Reading an antibody interface with a Mut7-C domain-containing protein

An arginine in a surface loop, the first of two in a row, offers a binder both a positive charge and a long side chain to lean against. It belongs to the target, a ubiquitin Mut7-C domain-containing protein from Desulfosarcina ovata, of which the sequence here may be a single domain. Every structure and outcome below comes from computational prediction, and none from measurement.

Target sequence: MKIRVRLYGTLGNDIPDHDRRTGKRVALPDGSKVSDLIAHLSIPPGKIGIITVDGNLAKAFDTLFEGNYVCMYHPIAGG

Starting antibody Fv: VH: EVQLVESGGVLVKPGGSLKLSCAASGFNLDNYFISWVRQTPEKRLEWVATIVVGVDWIYYTDDVKGRFTVSRDNARNNLFLQMSHLRSEDTGIYYCSRIDLDFRTAFWGRGTTLTVSS VL: DIQMTQSPTSLSVSVGETVTITCRISENDYSDVAWYQQKEGKSPQLLVYAVDELADGVPSRFSGSGSGTQYSLKINSLQSEDFGNYYCQHLEELPWTFGGGTKVEIK

Modelled complex:
């Protein structure tokens, strides 16, 4: 399946082919979860605060589907 | 209908404390950025704090960190801004705003006026 | 923190003129900018999100543009209801700072 991911702030700085405006197209096996996307991107889980799928809050265990638009934001700063 | 109604703004002396309220209606708070933004007498807009209620994600600007706290009631339709150690620079109109998590829409309340003066 | 330098601070214009307001971001290559309108005695209202997308109900005489460190709001054929204050805001990372504002007033 194909999805689009948009990484906010510095999350996308080291991600190949991530564009701050259009994000990145990612191919994953059908049935993949948000956690599988994070692993595919090699982003340390501690660097991610909020995840949304098609404008709705999402959790790592949530299943992804063809055409989903996934956004990821930094955690609480200065923690 | 979506509404945000701020209240609680009054005159307070420097060093004082005050709690502002944001009453939300017509939507569930859980799936939005809810922000406190203030407008100074010079008409500058200053972002203060943002919460995502559904995941207890809260961020404060450095200027207010340690002095201001965002909280919610058990009904999940009211947000509060608890303020302490107030300064004259905190004077302004305080808005609560709702921004979609993909930033497509924004809804602002009418604001409540805080004056911090001797 | 990312700073927004908004210019001009004020404009004195007539109905029917075209207005351009600019914001410069202090850091390179930002793309998530919003524009707000605030009429006298009212709260801010979203005009543009994601640099160039009009919010629902916003007249097509408004348009946003920009890339990198420079972003603009354009008002074609300004109407009497368009006088007021305008603000840019960046949303790429926290803190979500605003530009200093532009007062658009009747000449």
């Amino acid at each position: 399946m194909k999805i689009r991911v948009r990484l906010y702030g510095t999350l996308g700085n080291d991600i190949p082919d991530h564009d701050r405006r259009t994000g990145k197209r990612v191919a994953l096996p059908d049935g993949s979860k948000v956690s599988d996307l994070i692993a595919h991107l090699s982003i340390p889980p501690g660097k991610i605060g909020i995840i949304t799928v098609d404008g709705n809050l999402a959790k790592a265990f949530d299943t992804l589907f063809e055409g989903n638009y996934v956004c990821m934001y930094h955690p609480i700063a200065g923690g | 209908e979506v509404q945000l109604v701020e209240s609680g703004g009054v005159l307070v002396k420097p060093g004082g404390s005050l709690k502002l309220s944001c009453a939300a209606s017509g939507f569930n708070l859980d799936n939005y950025f809810i922000s406190w933004v203030r407008q100074t007498p010079e008409k500058r807009l200053e972002w203060v704090a943002t919460i995502v209620v559904g995941v207890d994600w809260i961020y404060y600007t450095d200027d207010v960190k340690g002095r201001f706290t965002v909280s919610r009631d058990n009904a999940r339709n009211n947000l509060f801004l608890q303020m302490s150690h107030l300064r004259s620079e905190d004077t302004g109109i305080y808005y609560c705003s709702r921004i979609d998590l993909d930033f497509r829409t924004a809804f602002w309340g009418r604001g409540t006026t805080l004056t911090v003066s001797s | 923190d990312i700073q927004m330098t908004q210019s001009p601070t004020s404009l004195s214009v007539s109905v029917g003129e075209t207005v351009t307001i600019t914001c410069r971001i202090s850091e390179n290559d930002y793309s998530d900018v919003a524009w707000y309108q605030q009429k006298e005695g009212k709260s801010p209202q979203l005009l543009v999100y994601a640099v160039d997308e009009l919010a629902d109900g916003v007249p097509s005489r408004f348009s946003g543009s920009g890339s990198g460190t420079q972003y603009s709001l354009k008002i074609n054929s300004l109407q009497s209801e368009d006088f007021g204050n305008y603000y840019c805001q960046h949303l790429e990372e926290l803190p979500w700072t605003f530009g200093g504002g532009t007062k658009v007033e009747i000449k």

Numbering is sequential along each chain. Binder residues are labelled VH or VL, and unlabelled residues are the target's. At the start, VL meets Arg6, Tyr8, Gly9, Arg20 and Arg21, while VH covers the strand residues Ile50, Thr52 and Tyr73 and the loop residues Asn56 and Leu57. Each mutant is built from the running best and compared with it.

1. VL D32F, in CDR-L1, ranks worse than the starting design. VL Asp32 touches Tyr8 and hydrogen-bonds to it, whereas the phenylalanine lies against Arg6 and Tyr8 without that bond. The salt bridge from VL Glu92 to Arg6 and the contact of VL Tyr30 with Arg20 also disappear, suggesting that the ring crowds its neighbours. The aspartate stays.

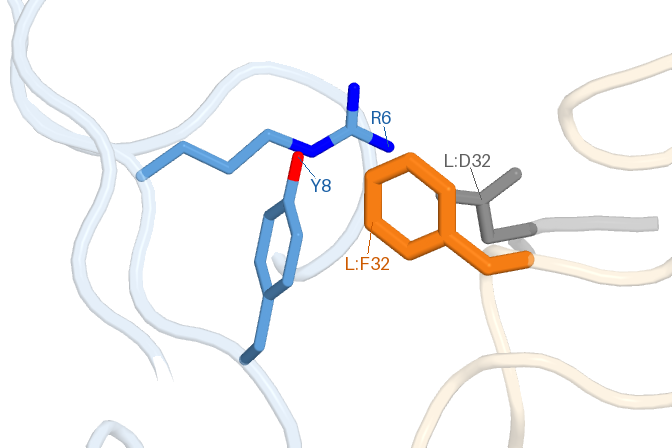
VL D32F beside Arg6 and Tyr8, with the old side chain gray, the new one orange and the target's residues blue. Each close-up shows one of several predicted models, with close polar atoms joined by dashes; some don't hold up in repeat predictions, and the text doesn't count them.

2. VL E93R, in CDR-L3, leaves the ranking about the same. The glutamate grazes Gly9 and Thr10, and the arginine rests against Gly9. Neither forms a salt bridge, which may be why reversing the charge matters so little. The replacement is not kept.

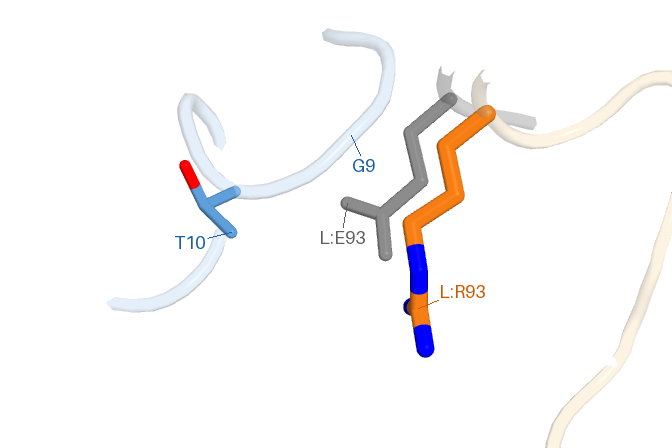
VL E93R near Gly9 and Thr10.

3. VH V52I with VH W57Y, both in CDR-H2, is computed to be unfavorable. VH Val52 sits against Ile50 and Leu57, while VH Trp57 touches Ile50 and Ile76 and hydrogen-bonds to the His74 backbone. The mutant cannot be docked with confidence, so its contacts and the share of each replacement are unknown. Both are dropped.

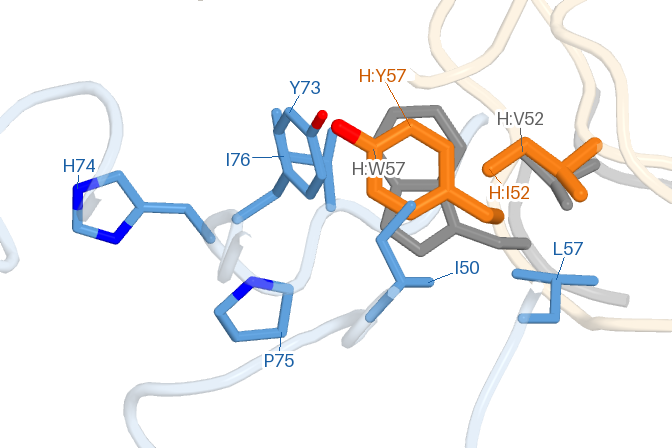
VH V52I and W57Y with Ile50, Leu57 and the stretch from Tyr73 to Ile76.

4. VH D102Y, in CDR-H3, makes no clear difference to the score. Where the aspartate only brushes Gly55 and Tyr73, the tyrosine reaches Asp54, Gly55, Tyr69 and Cys71 and bonds to the Gly55 backbone. Losses elsewhere, including the bond from VH Trp57 to His74, may offset these gains. The starting design remains the running best.

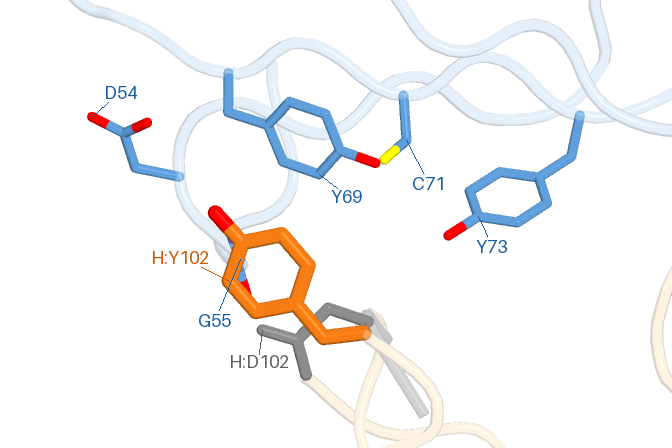
VH D102Y among Asp54, Gly55, Tyr69, Cys71 and Tyr73.

5. VH L29F with VH L101F is expected to enhance affinity, and becomes the running best. VH position 29, in CDR-H1, has no lasting target contact either way. In CDR-H3, VH Phe101 keeps the leucine's contacts with Thr52 and Leu57 and its backbone hydrogen bond to Tyr73. The ring may cover that surface more fully, but unchanged contacts cannot show which replacement helps.

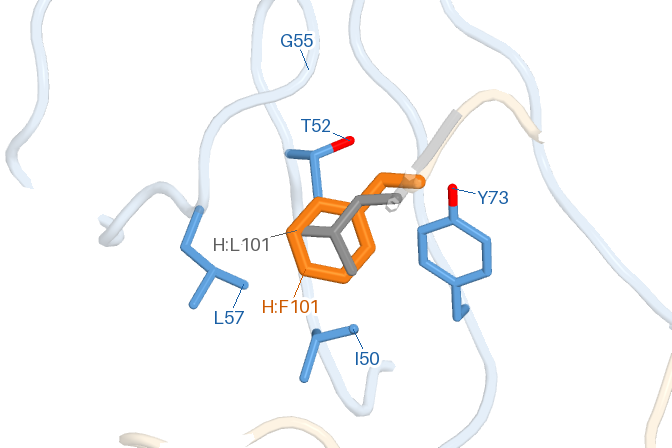
VH L101F with Ile50, Thr52, Gly55, Leu57 and Tyr73.

6. VH N31R with VH V55Y ranks far worse. In the running best, VH Asn31 of CDR-H1 hydrogen-bonds to Asn56 and the Leu57 backbone, and VH Val55 of CDR-H2 leans on Leu57. Both new side chains are much larger and may not fit, though the mutant has no reliable pose to confirm this. Neither is retained.

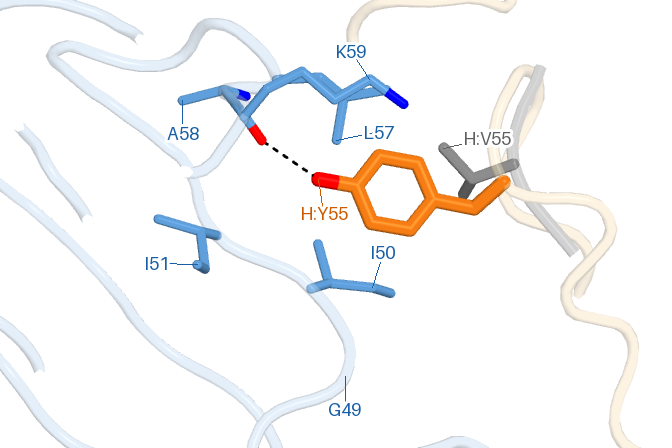
VH V55Y near Gly49, Ile50, Leu57 and Lys59.

7. With VH W57F, the modelled interaction is about as strong as before. The phenylalanine still meets Ile50 but gives up Ile76 and the bond to the His74 backbone, so those two contacts appear dispensable. The running best keeps its tryptophan.

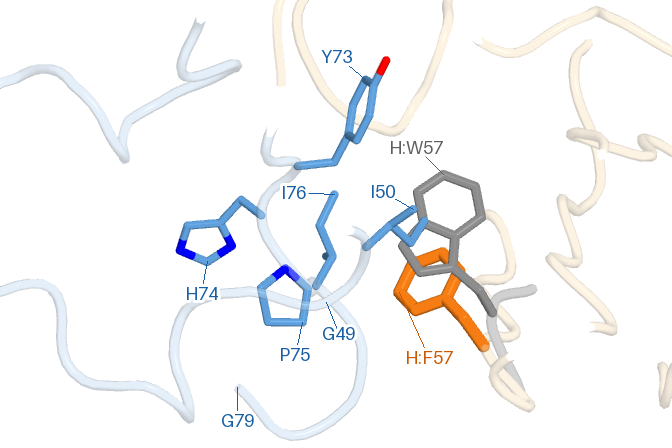
VH W57F with Ile50, His74, Pro75 and Ile76.

8. VH N31D with VL V51I is inferior by the score, and is set aside. The aspartate loses both of the asparagine's hydrogen bonds and only skims Gly55. Unlike an amide, a carboxylate cannot donate a hydrogen bond, a plausible cause. However, the CDR-L2 replacement also removes the faint contact of VL Val51 with Arg21.

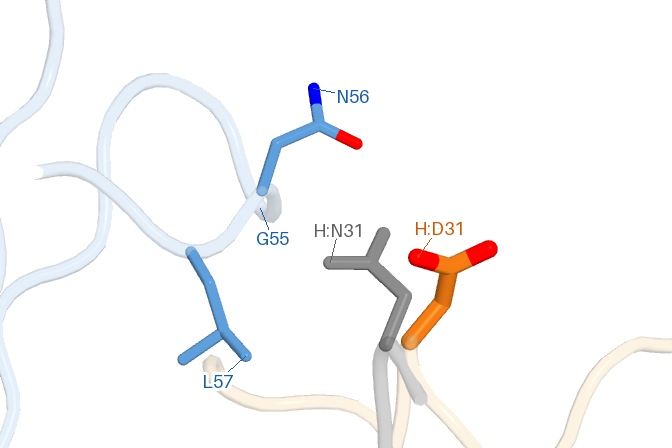
VH N31D beside Gly55, Asn56 and Leu57.

9. VL D52P with VL E93D is computed to be strongly unfavorable. VL Asp52, in CDR-L2, no longer holds its initial salt bridge to Arg21 in the running best, and proline makes no steady contact either. VL Asp93 grazes Gly9 and His74 instead of Gly9 and Thr10. Elsewhere, VL Glu92 loses its backbone-to-backbone bond with Gly9 and VH Phe103 leaves Tyr73, suggesting an indirect disturbance of the loops. The pair is discarded.

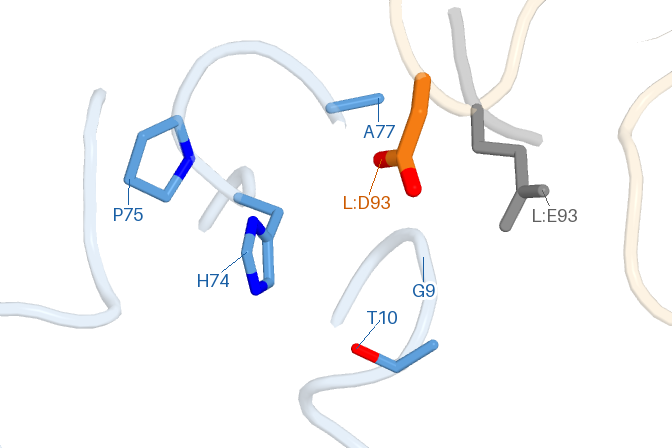
VL E93D near Gly9, Thr10 and His74.

10. VH F101V is expected to reduce affinity. Valine keeps Thr52, Leu57 and the backbone bond to Tyr73, and even adds Gly55, but VH Phe33 loses contact with Tyr73. A small branched side chain probably fills this space less well than the ring, which stays.

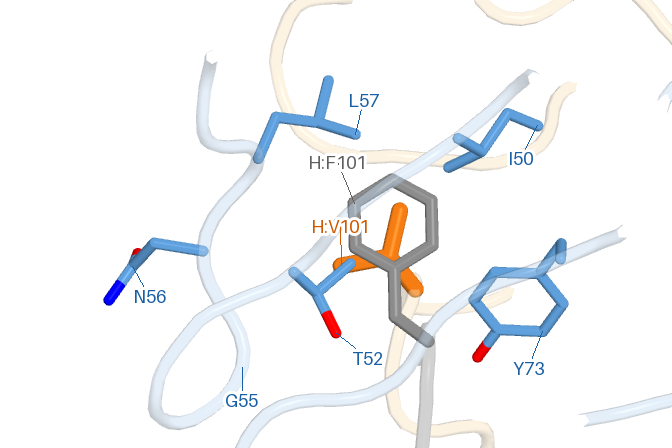
VH F101V with Thr52, Gly55, Leu57 and Tyr73.

11. VH W57F with VL S31V ranks better and is carried forward. VH Phe57 touches Ile50 and Pro75, giving up Ile76 and His74. In CDR-L1, the serine has by now no steady contact, and the valine just reaches Arg20. That arginine also gains a salt bridge from VL Glu27 and a contact with VL Asp29. Since VH W57F alone is neutral in mutant 7, the gain likely needs the valine, perhaps to settle its loop around Arg20.

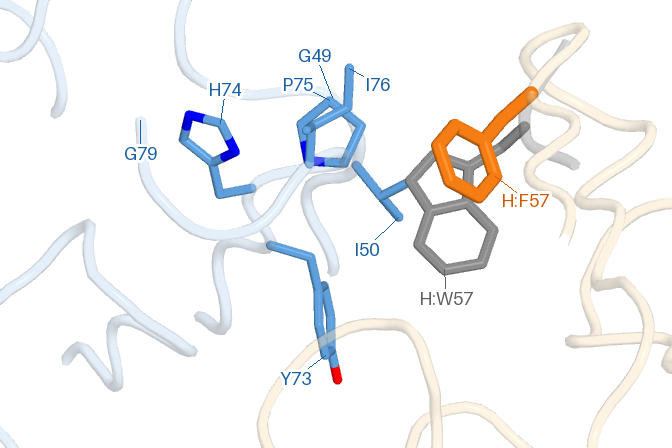
VH W57F with Ile50, Tyr73, His74, Pro75 and Ile76.

12. With VH N31V and VH V55I, the modelled interaction gets much weaker. Valine cannot make the asparagine's side-chain bonds to Asn56 and Leu57, and isoleucine adds bulk where VH Val55 meets Leu57. No trustworthy pose emerges, so either could be responsible. Both are left behind.

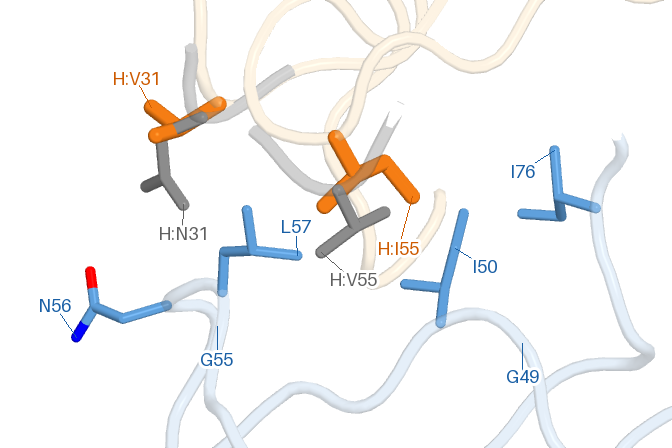
VH N31V and V55I near Ile50, Gly55, Asn56 and Leu57.

13. VL D29G with VL Y30I is far inferior by the score. Glycine trades the aspartate's salt bridge and packing with Arg20 for a backbone hydrogen bond. Isoleucine loses the tyrosine's backbone bond to Arg20 and its contacts with Arg20 and Arg21. The VL Glu27 salt bridge goes too, so the loosened hold of CDR-L1 on Arg20 is a likely cause. The running best stands.

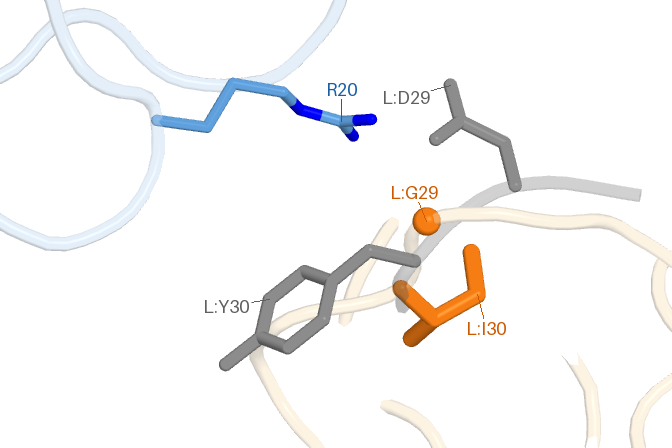
VL D29G and Y30I at Arg20, with the old binder laid onto the new pose.

14. VL E92W with VL L94Y, both in CDR-L3, ranks worse and is not adopted. Tryptophan preserves the hydrogen bonds to Gly9 and spreads over Leu7, Tyr8, Gly9 and Arg20, but forfeits the glutamate's salt bridges to Arg6 and Arg20. VL position 94 makes no steady contact before or after. Broader packing seems a poor substitute for charge pairing here.

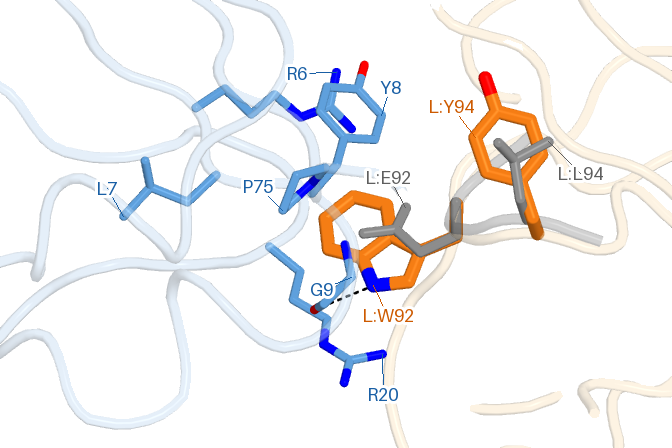
VL E92W and L94Y with Arg6, Leu7, Tyr8, Gly9 and Arg20.

15. VH F57W with VL V31A is computed to be unfavorable. The tryptophan keeps Ile50 and exchanges Pro75 for Ile76, while the alanine falls short of Arg20. The Arg20 contacts that VL Glu27 and VL Asp29 gain in mutant 11 vanish, consistent with a supporting role for the valine. VH Phe57 and VL Val31 remain.

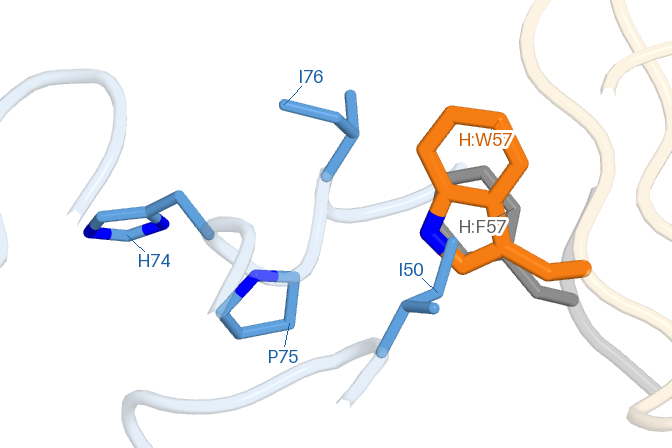
VH F57W with Ile50, His74, Pro75 and Ile76.

16. VL D32P is expected to enhance affinity, and becomes the running best. Proline gives up the hydrogen bond to Tyr8 and only brushes Arg6 and Tyr8, while VL Glu92 now lies against Tyr8. Losing that bond is therefore unlikely to explain mutant 1 by itself. A compact residue may leave room for the glutamate, and proline may also stiffen CDR-L1.

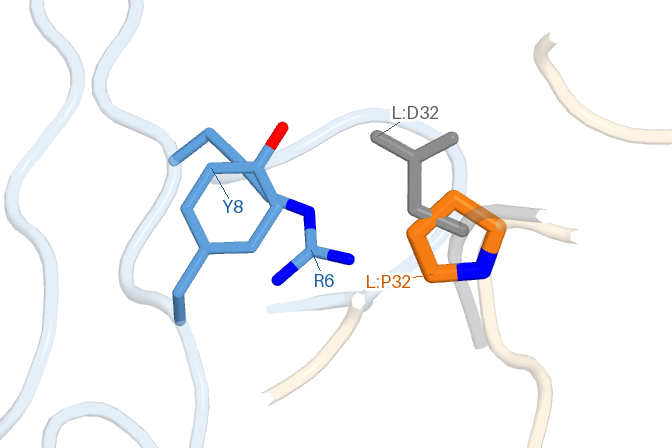
VL D32P beside Arg6 and Tyr8.

Mutant 16 is the overall best, carrying VH L29F, W57F and L101F with VL S31V and D32P. It ranks far better than the start, and its interface is predicted with confidence.

Final sequence: VH: EVQLVESGGVLVKPGGSLKLSCAASGFNFDNYFISWVRQTPEKRLEWVATIVVGVDFIYYTDDVKGRFTVSRDNARNNLFLQMSHLRSEDTGIYYCSRIDFDFRTAFWGRGTTLTVSS VL: DIQMTQSPTSLSVSVGETVTITCRISENDYVPVAWYQQKEGKSPQLLVYAVDELADGVPSRFSGSGSGTQYSLKINSLQSEDFGNYYCQHLEELPWTFGGGTKVEIK

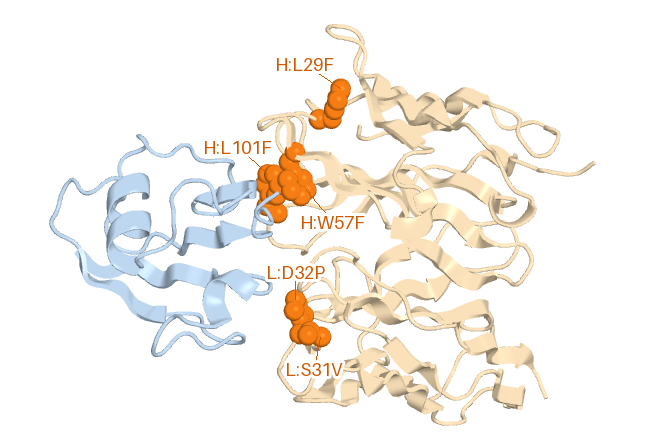
The whole final complex, with the target pale blue, the binder pale orange and side chains that differ from the start as orange spheres.

For this target, the predictions favor acidic side chains around the arginines: VL Glu92 pairing with Arg6 and Arg20, and VL Glu27 and VL Asp29 with Arg20. VL Tyr30 lies against Arg20 and Arg21, with valine at VL 31 and a compact proline at VL 32 alongside.

On the VH side, they favor hydrophobic cover: VH Phe101 over Thr52 and Leu57, VH Phe33 and VH Phe103 at Tyr73, VH Val52 and VH Val55 at Leu57, and an aromatic ring at VH 57 against Ile50. VH Asn31 supplies hydrogen bonds to Asn56 and Leu57, and every mutant that replaces it ranks lower, though always with a second replacement.

The predictions argue against a large ring at VL 32, valine at VH 101 and the pair VL D52P and E93D. Less certainly, they discourage enlarging the CDR-H2 valines or removing the acids that face Arg20. Extra contacts alone, as at VH 102, bring no clear predicted gain.